# Fitting a nanobody to a helix and strand edge of a NIL domain protein

Much of this site on the NIL domain-containing protein from Sphingomonas consists of backbone and small nonpolar side chains, spread over a helix, a loop and a strand, with acidic residues nearby. A binder had to cover that surface while supplying hydrogen bonds to the polar groups it shielded from water.

Target sequence: MTVRFHVAGVASPDLPLRVLNLLAVRSIAVDEARVERDGDTYRIGVAVSGLEEGVAELLLAKMGALVLVESASLG

Starting nanobody: QLQLVESGGGLVQAGGSMRLSCAASGFTFIAAMGWHRQAPGKQRELVAKIVEGEIYLDDSVKGRFTISRDNTKNTVYLQMNSLKVEDTAVYYCAAGELSRRGYQQYWGQGTQVTVSS

This is the structural model for those sequences.
Amino acid sequence: MTVRFHVAGVASPDLPLRVLNLLAVRSIAVDEARVERDGDTYRIGVAVSGLEEGVAELLLAKMGALVLVESASLG
Amino acid sequence: QLQLVESGGGLVQAGGSMRLSCAASGFTFIAAMGWHRQAPGKQRELVAKIVEGEIYLDDSVKGRFTISRDNTKNTVYLQMNSLKVEDTAVYYCAAGELSRRGYQQYWGQGTQVTVSS
């Protein structure tokens, strides 16, 4: 089952890297990643598959803990 | 209904101190609280944020500003010391709500801080 995360936050070079690192440190393979700049905002989309129950919610909480993130949701 | 109620702004002389507070109500779970500011003709910038005990302070305010949060009252404070004219701005409270569907930041209406020389 493919899960899509949508993250928006301050358009800093660090933000996409910190988002992807949340997946990398858990050895979660990324099926697709997109980064789009909208003025001073980065919009980041990440698609992954094979998440165990509750892991998507954990990742959302970790994304919200990133200082530069203003929103994070599942698509 | 979700509300962020800001207080403490106003006029202060350079070198002075001011404390802002912001009380949140109607939120299910607030994962983060913080302060942004917007000076005339400039973009809004993050000043300070507290997330699960982690504190961020912008370099321009380190050593002068302190952020703290009272989780029992869902209230965030910004203590501003050694104020400079360049700190003049509208200061916005922000609260990040976390649910099973996601994380979303909400904004207060802002409070004016004016630092005169």

All structures and binding effects described here were predicted by computation, and none was measured. Each candidate was compared with the parent sequence, the best design up to that point. Edits always refer to the binder, and numbering runs sequentially along each chain rather than following an antibody scheme.

## 1. E52V + Y103R

E52 in CDR2 only grazed target A65. Y103 in CDR3 lay against target G64, V69, E70 and S71 and shared a backbone hydrogen bond with A72. Predicted binding was weaker. The candidate could not be placed reliably, but trading a flat ring for a flexible, charged chain plausibly cost packing.

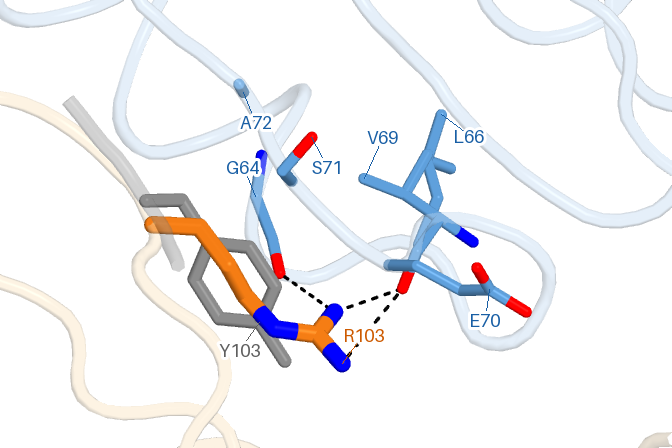
Y103R is shown near target G64, V69, E70, S71 and A72, with the old side chain gray, the new one orange and target residues blue. Only one of the repeated predictions is pictured each time, with dashes for its possible hydrogen bonds; the text follows the consensus of the predictions, so the two can differ.

## 2. V51Y + R100N

V51 in CDR2 rested on target A65, and R100 in CDR3 on target E57, both on the helix. Computed binding went down, and no dependable pose emerged. Tyrosine may have been too bulky, or the loss of positive charge beside a glutamate may have mattered.

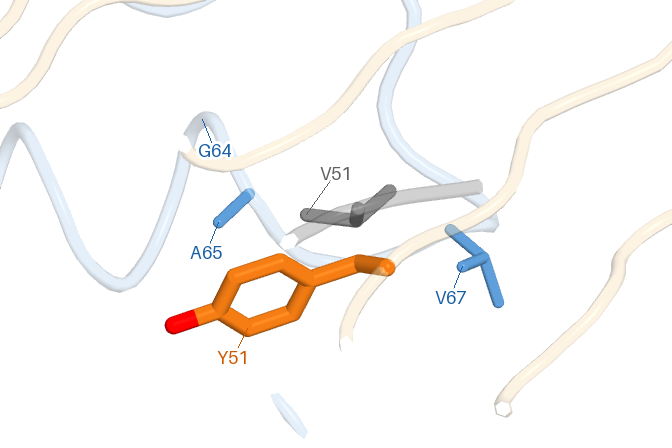
V51Y is shown beside target G64, A65 and V67.

## 3. K49Y + Q104R

K49 in CDR2 hydrogen-bonded to the backbone of target V67 and V69 and leaned on V67, while Q104 in CDR3 brushed target E70 and S71. This candidate was a far poorer predicted binder. Its placement was uncertain, though a rigid tyrosine probably could not reproduce the lysine's bonds to the loop.

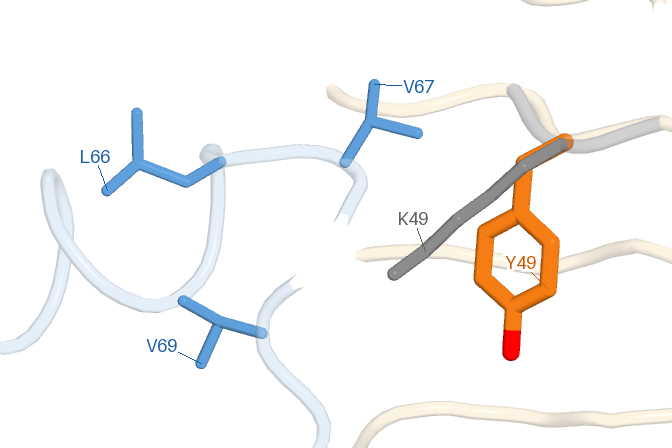
K49Y is shown near target L66, V67 and V69, with the candidate laid onto the pose of the parent sequence.

## 4. Y56I + Q105N

Y56 in CDR2 covered target V67. Q105 in CDR3 lay against target E70, with their backbones hydrogen-bonded. Shortening both side chains was expected to hurt badly. Reduced reach toward the loop and strand was a possible cause, but there was no trustworthy pose to check.

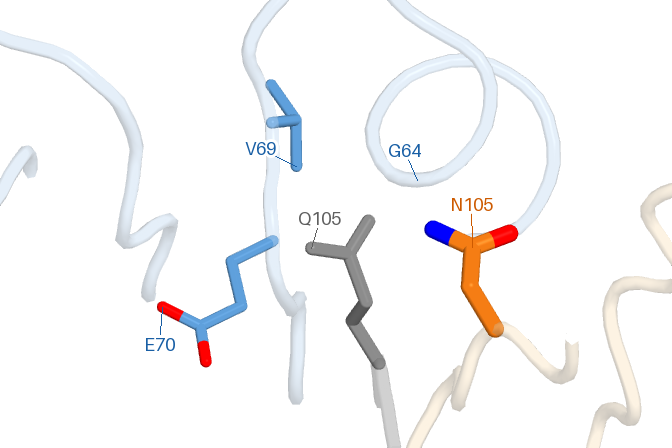
Q105N is shown with target G64, V69 and E70.

## 5. E54I + Y103N

E54 in CDR2 had marginal contact with target A65 and V67, whereas Y103 spanned target G64 and V69 through A72. Predicted binding was much weaker, and the new contacts were unresolved. A small, polar asparagine would probably cover less than the ring had, although E54I may also have contributed.

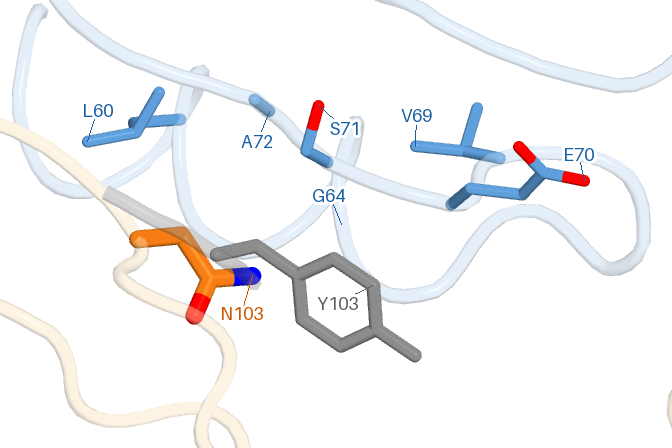
Y103N is shown among target L60, G64 and V69 through A72.

## 6. A31I + Q105L

A31 in CDR1 had no consistent target contact, and Q105 met target E70 through packing and a backbone bond. Computed binding was essentially unchanged, so the starting design remained the parent sequence.

I31 just reached target A61, L105 kept both interactions with target E70, and binder K49 added a bond to the backbone of target L66. The glutamine amide therefore appeared dispensable, unless the two edits offset each other.

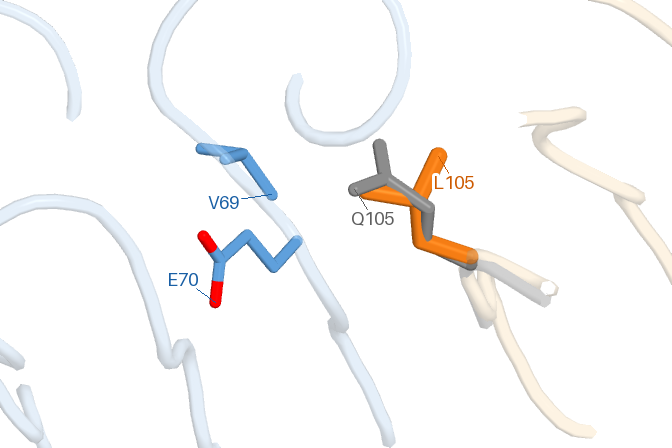
Q105L is shown next to target V69 and E70.

## 7. R101V + Y103F

R101 in CDR3 skimmed target L60, A72, S73 and L74, while Y103 sat between the target's helix and strand. The pair made a poorer predicted binder, with no reliable pose. Phenylalanine preserved the ring, which suggested that the tyrosine hydroxyl, the arginine or both had been useful.

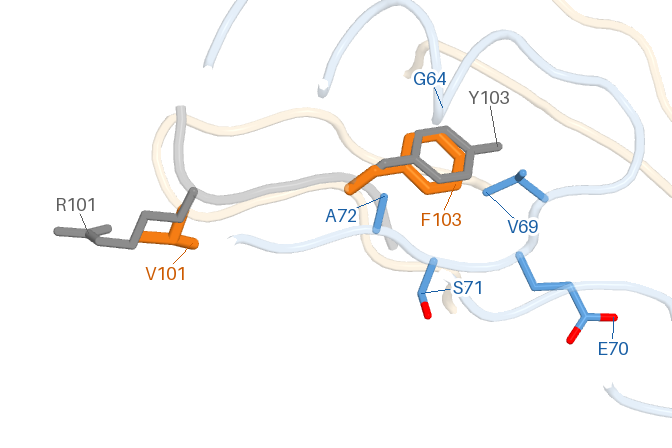
Y103F and R101V are shown with target G64 and V69 through A72.

## 8. Y56I + R101G

Y56 rested on target V67, and R101 lightly touched target L60 and A72 through L74. Computed binding fell steeply. The complex was too uncertain to interpret, but glycine could have loosened CDR3 while isoleucine gave up aromatic packing on the target loop.

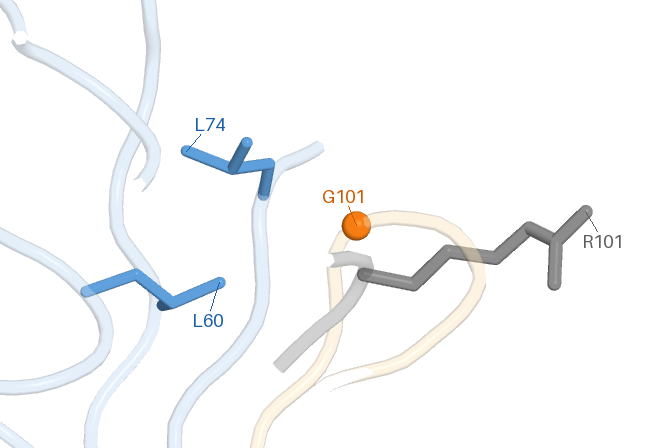
R101G is shown near target L60 and L74.

## 9. K49Y + E52N

K49 bonded to the backbone of target V67 and V69, and E52 sat at the fringe of target A65. Predicted binding was far weaker, again without a credible pose. Both candidates carrying K49Y had now suffered heavily, implicating the lost lysine without isolating it.

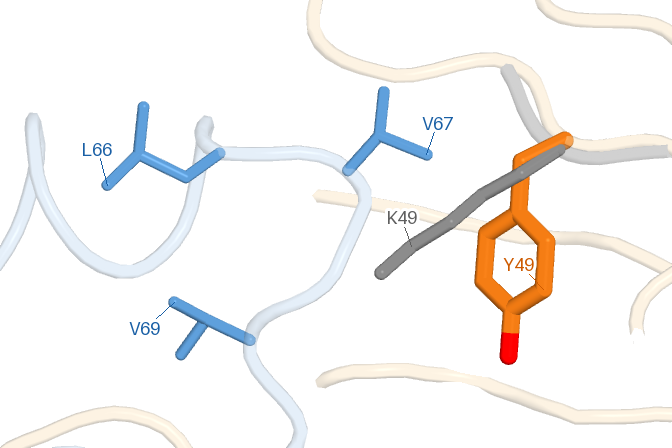
K49Y is shown beside target L66, V67 and V69, with the candidate overlaid on the pose of the parent sequence.

## 10. S99T + G102L

In CDR3, S99 had no persistent target contact, and G102 grazed target L60, A72 and S73. This candidate was a far better predicted binder and became the parent sequence.

The new side chains touched little: T99 brushed target L60, and L102 kept the glycine's faint contacts. However, neighboring R101 now packed against target L74 and formed a backbone hydrogen bond with it, while binder K49 lost its bond to target V69. Threonine and leucine restrict the backbone more than serine and glycine, so together they may have shaped CDR3 for longer pairing with the target strand.

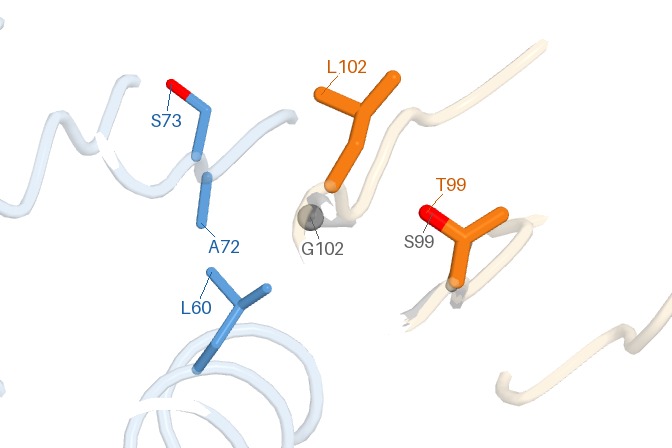
G102L and S99T are shown with target L60, A72 and S73.

## 11. R100Y + R101K

R100 lay against target E57, and R101 held target L74 through packing and a backbone bond. Computed binding dropped sharply. Both replacements kept those contacts, and binder Y103 added packing on target A72, so the contacts did not explain the drop. Removing a positive charge near the acidic helix was one possibility.

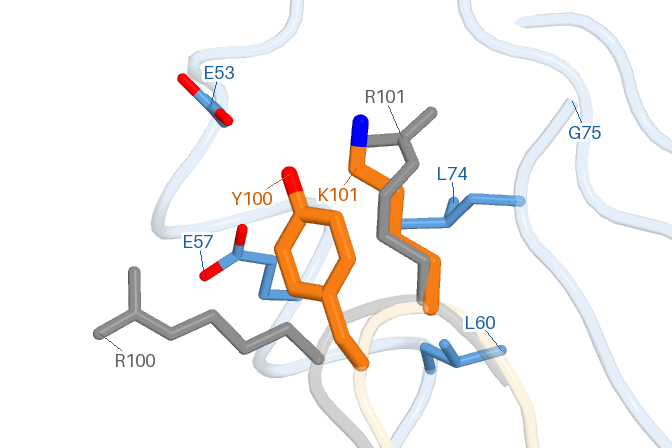
R101K and R100Y are shown near target E53, E57, L60 and L74.

## 12. L98N + Q105L

L98 in CDR3 covered target A61, and Q105 paired with target E70. These edits were expected to hurt.

N98 still met target A61, while L105 kept its packing on target E70 but lost the backbone bond. Framework Q43 also lost its hydrogen bond to target D40. Several gains did not compensate: K49 bonded to target V69, V51 reached target V67, and E54 formed a salt bridge with target R18. Since Q105L had been tolerated in candidate 6, a polar amide against nonpolar A61 seemed the likelier problem.

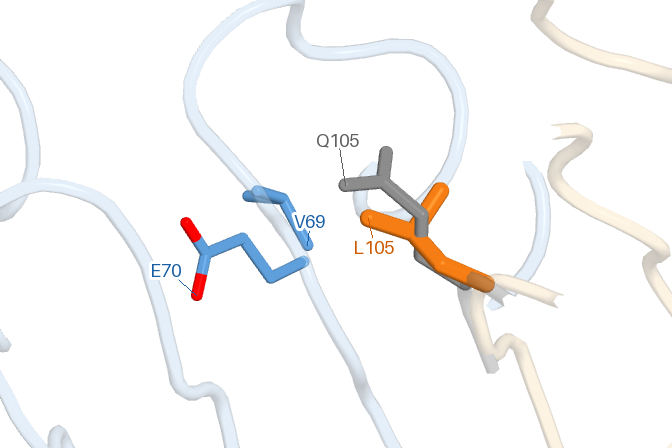
Q105L is shown alongside target V69 and E70.

## 13. R100F + L102W

R100 contacted target E57, while L102 only skimmed target L60, A72 and S73. With two aromatic replacements, predicted binding was much weaker. F100 stayed on target E57 and W102 settled against target S73, so lost contact was not the evident cause. The missing charge or the bulk of tryptophan may have outweighed the added packing.

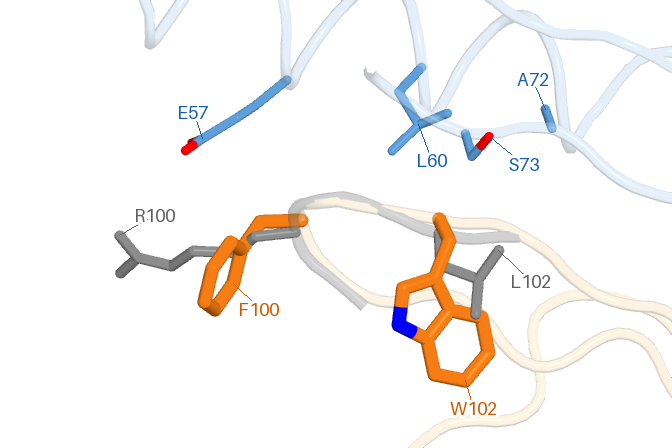
R100F and L102W are shown with target E57, L60, A72 and S73.

## 14. R101S + Q104Y

R101 packed against and bonded to target L74, and Q104 lightly met target E70 and S71. The result was a far poorer predicted binder. S101 retained the backbone bond but lost the packing, while Y104 gained contact with target S71 and binder L98 with target L60. The backbone bond alone was perhaps insufficient at position 101.

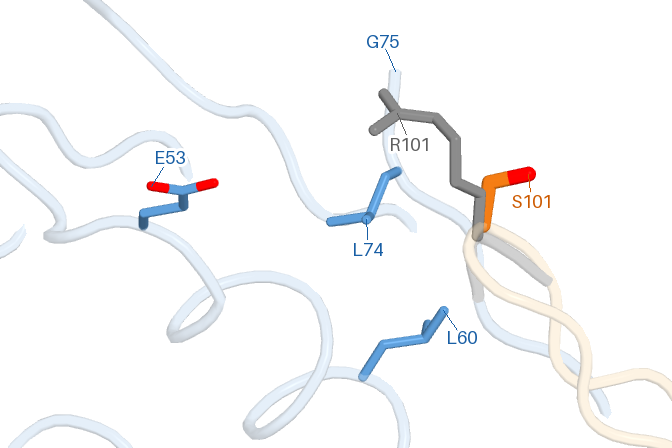
R101S is shown among target E53, L60, L74 and G75.

## 15. Y56I + Y103V

Y56 lay on target V67, and Y103 on target G64 and V69 through S71, with a backbone bond to A72. Computed binding went down heavily, and the nanobody could not be positioned with confidence. Short, branched side chains probably could not replace the broad faces of the rings.

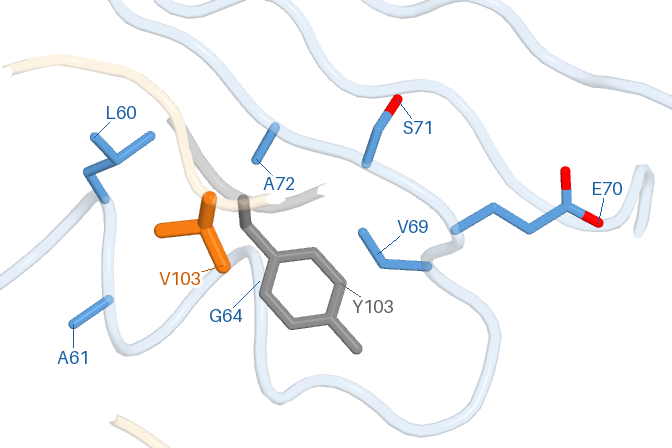
Y103V is shown near target L60, A61, G64 and V69 through A72.

## 16. Y56L + L102V

Y56 covered target V67, and L102 brushed target L60, A72 and S73. Predicted binding was far weaker.

V102 kept the same light contacts, but L56 no longer touched the target steadily. Binder K49 shifted its bond from target V67 to G64, Q43 lost its bond to target D40, and Y103 left target E70, although L98 gained target L60. This suggested that Y56 had helped seat the wider interface.

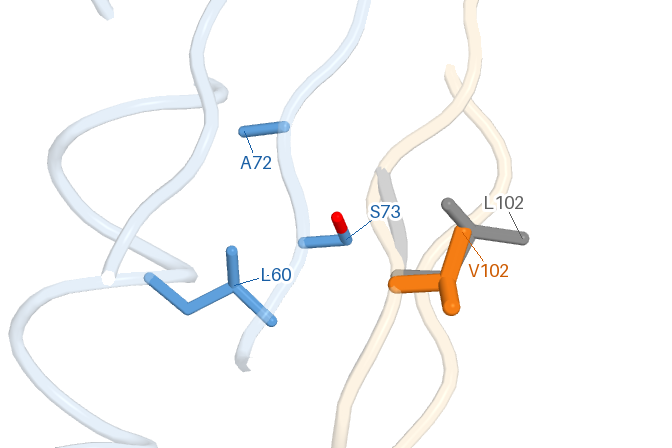
L102V is shown beside target L60, A72 and S73.

## 17. A31L + Q105E

A31 made no steady contact, while Q105 packed against target E70 and bonded to its backbone. Computed binding went up, and both edits entered the parent sequence.

L31 now lay on target G64 and A65, where small residues leave room for a nonpolar side chain. Binder K49 regained its bond to target V69, and R100 gained a salt bridge with target E53. E105 preserved the contacts with target E70 but brought like charges together. The leucine was thus the more plausible source of the gain, though neither edit was tested alone.

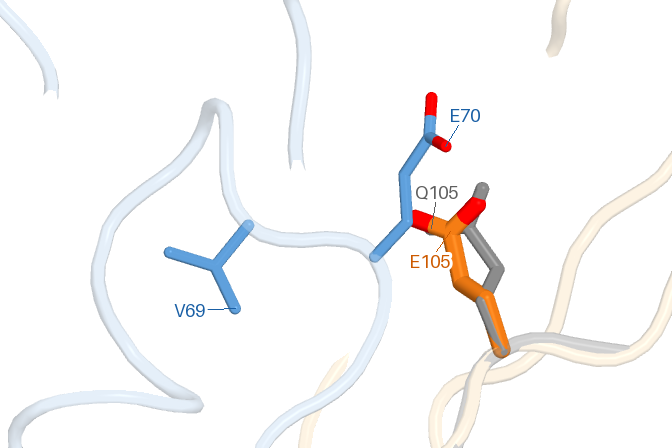
Q105E is shown with target V69 and E70.

## 18. V51Y + R101P

V51 sat on target A65, and R101 engaged target L74. The edits were expected to hurt severely.

Both positions kept their contacts, with proline presumably bonding through its carbonyl. Binder L46 reached target V67, L98 reached target L60, and Y103 bonded to the backbone of target G64, but the salt bridge from R100 to target E53 disappeared. Weaker charge pairing, strain from proline or crowding by tyrosine could have been responsible.

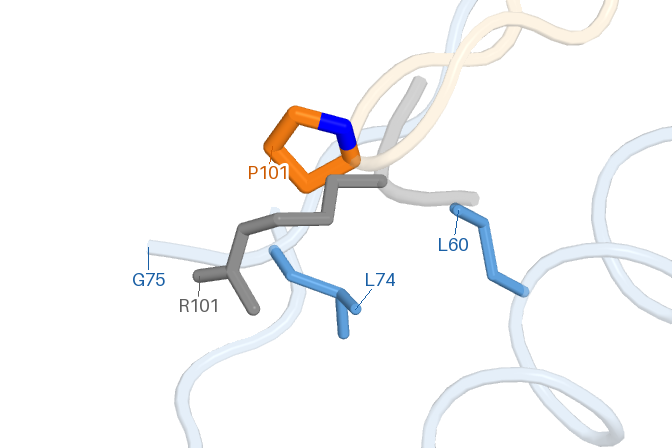
R101P is shown next to target L60, L74 and G75.

## 19. R101I + Q104T

R101 held target L74, and Q104 grazed target E70 and S71. This candidate was a much poorer predicted binder. I101 preserved the packing and backbone bond, and T104 still brushed target E70, so the contacts offered little explanation. Arginine's long, charged side chain may have mattered, or Q104 may have supported the shape of CDR3.

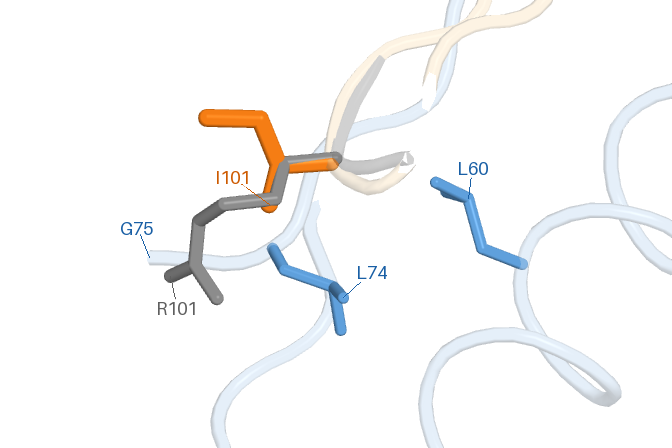
R101I is shown near target L60, L74 and G75.

## What the predictions favor at this site

The best design was candidate 17, carrying A31L + S99T + G102L + Q105E, and its predicted binding was far stronger than that of the starting nanobody.

Final sequence: QLQLVESGGGLVQAGGSMRLSCAASGFTFILAMGWHRQAPGKQRELVAKIVEGEIYLDDSVKGRFTISRDNTKNTVYLQMNSLKVEDTAVYYCAAGELTRRLYQEYWGQGTQVTVSS

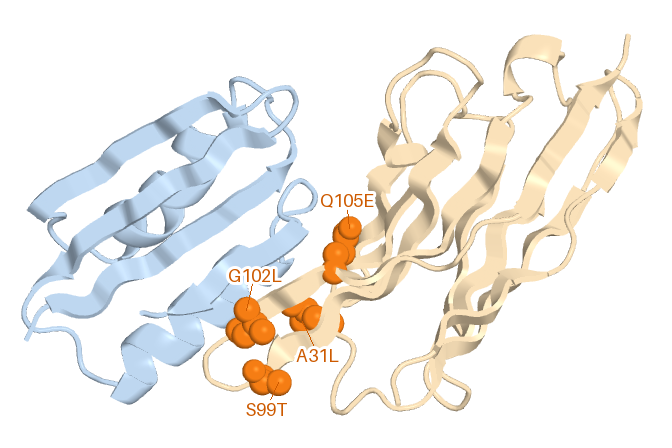
The whole final complex is shown with the target pale blue, the binder pale orange and the side chains that differ from the start as orange spheres.

The predictions favored a CDR3 that ran along the target strand, with backbone bonds from binder positions 101, 103 and 105 to target L74, A72 and E70. T99 and L102 together appeared to support that shape despite touching little themselves. Position 103 favored tyrosine, while 105 accepted glutamine or glutamate and, in one setting, leucine. Arginine was preferred at 101 and at 100, where it ended in salt bridges with target E53 and E57.

Around the strand, the predictions favored nonpolar cover for the helix: L31 on target G64 and A65, V51 on target A65, and L98 on target A61. The target loop was best served by K49 bonding to its backbone and Y56 covering its V67, with framework Q43 resting on target D40 farther away.

Because edits came in pairs, these individual preferences remain inferences. With that limit, the predictions argued against replacing K49, either tyrosine at 56 and 103, or either arginine at 100 and 101, even with similar residues. They also disfavored a bulky ring at 51 or 102 and a polar side chain at 98.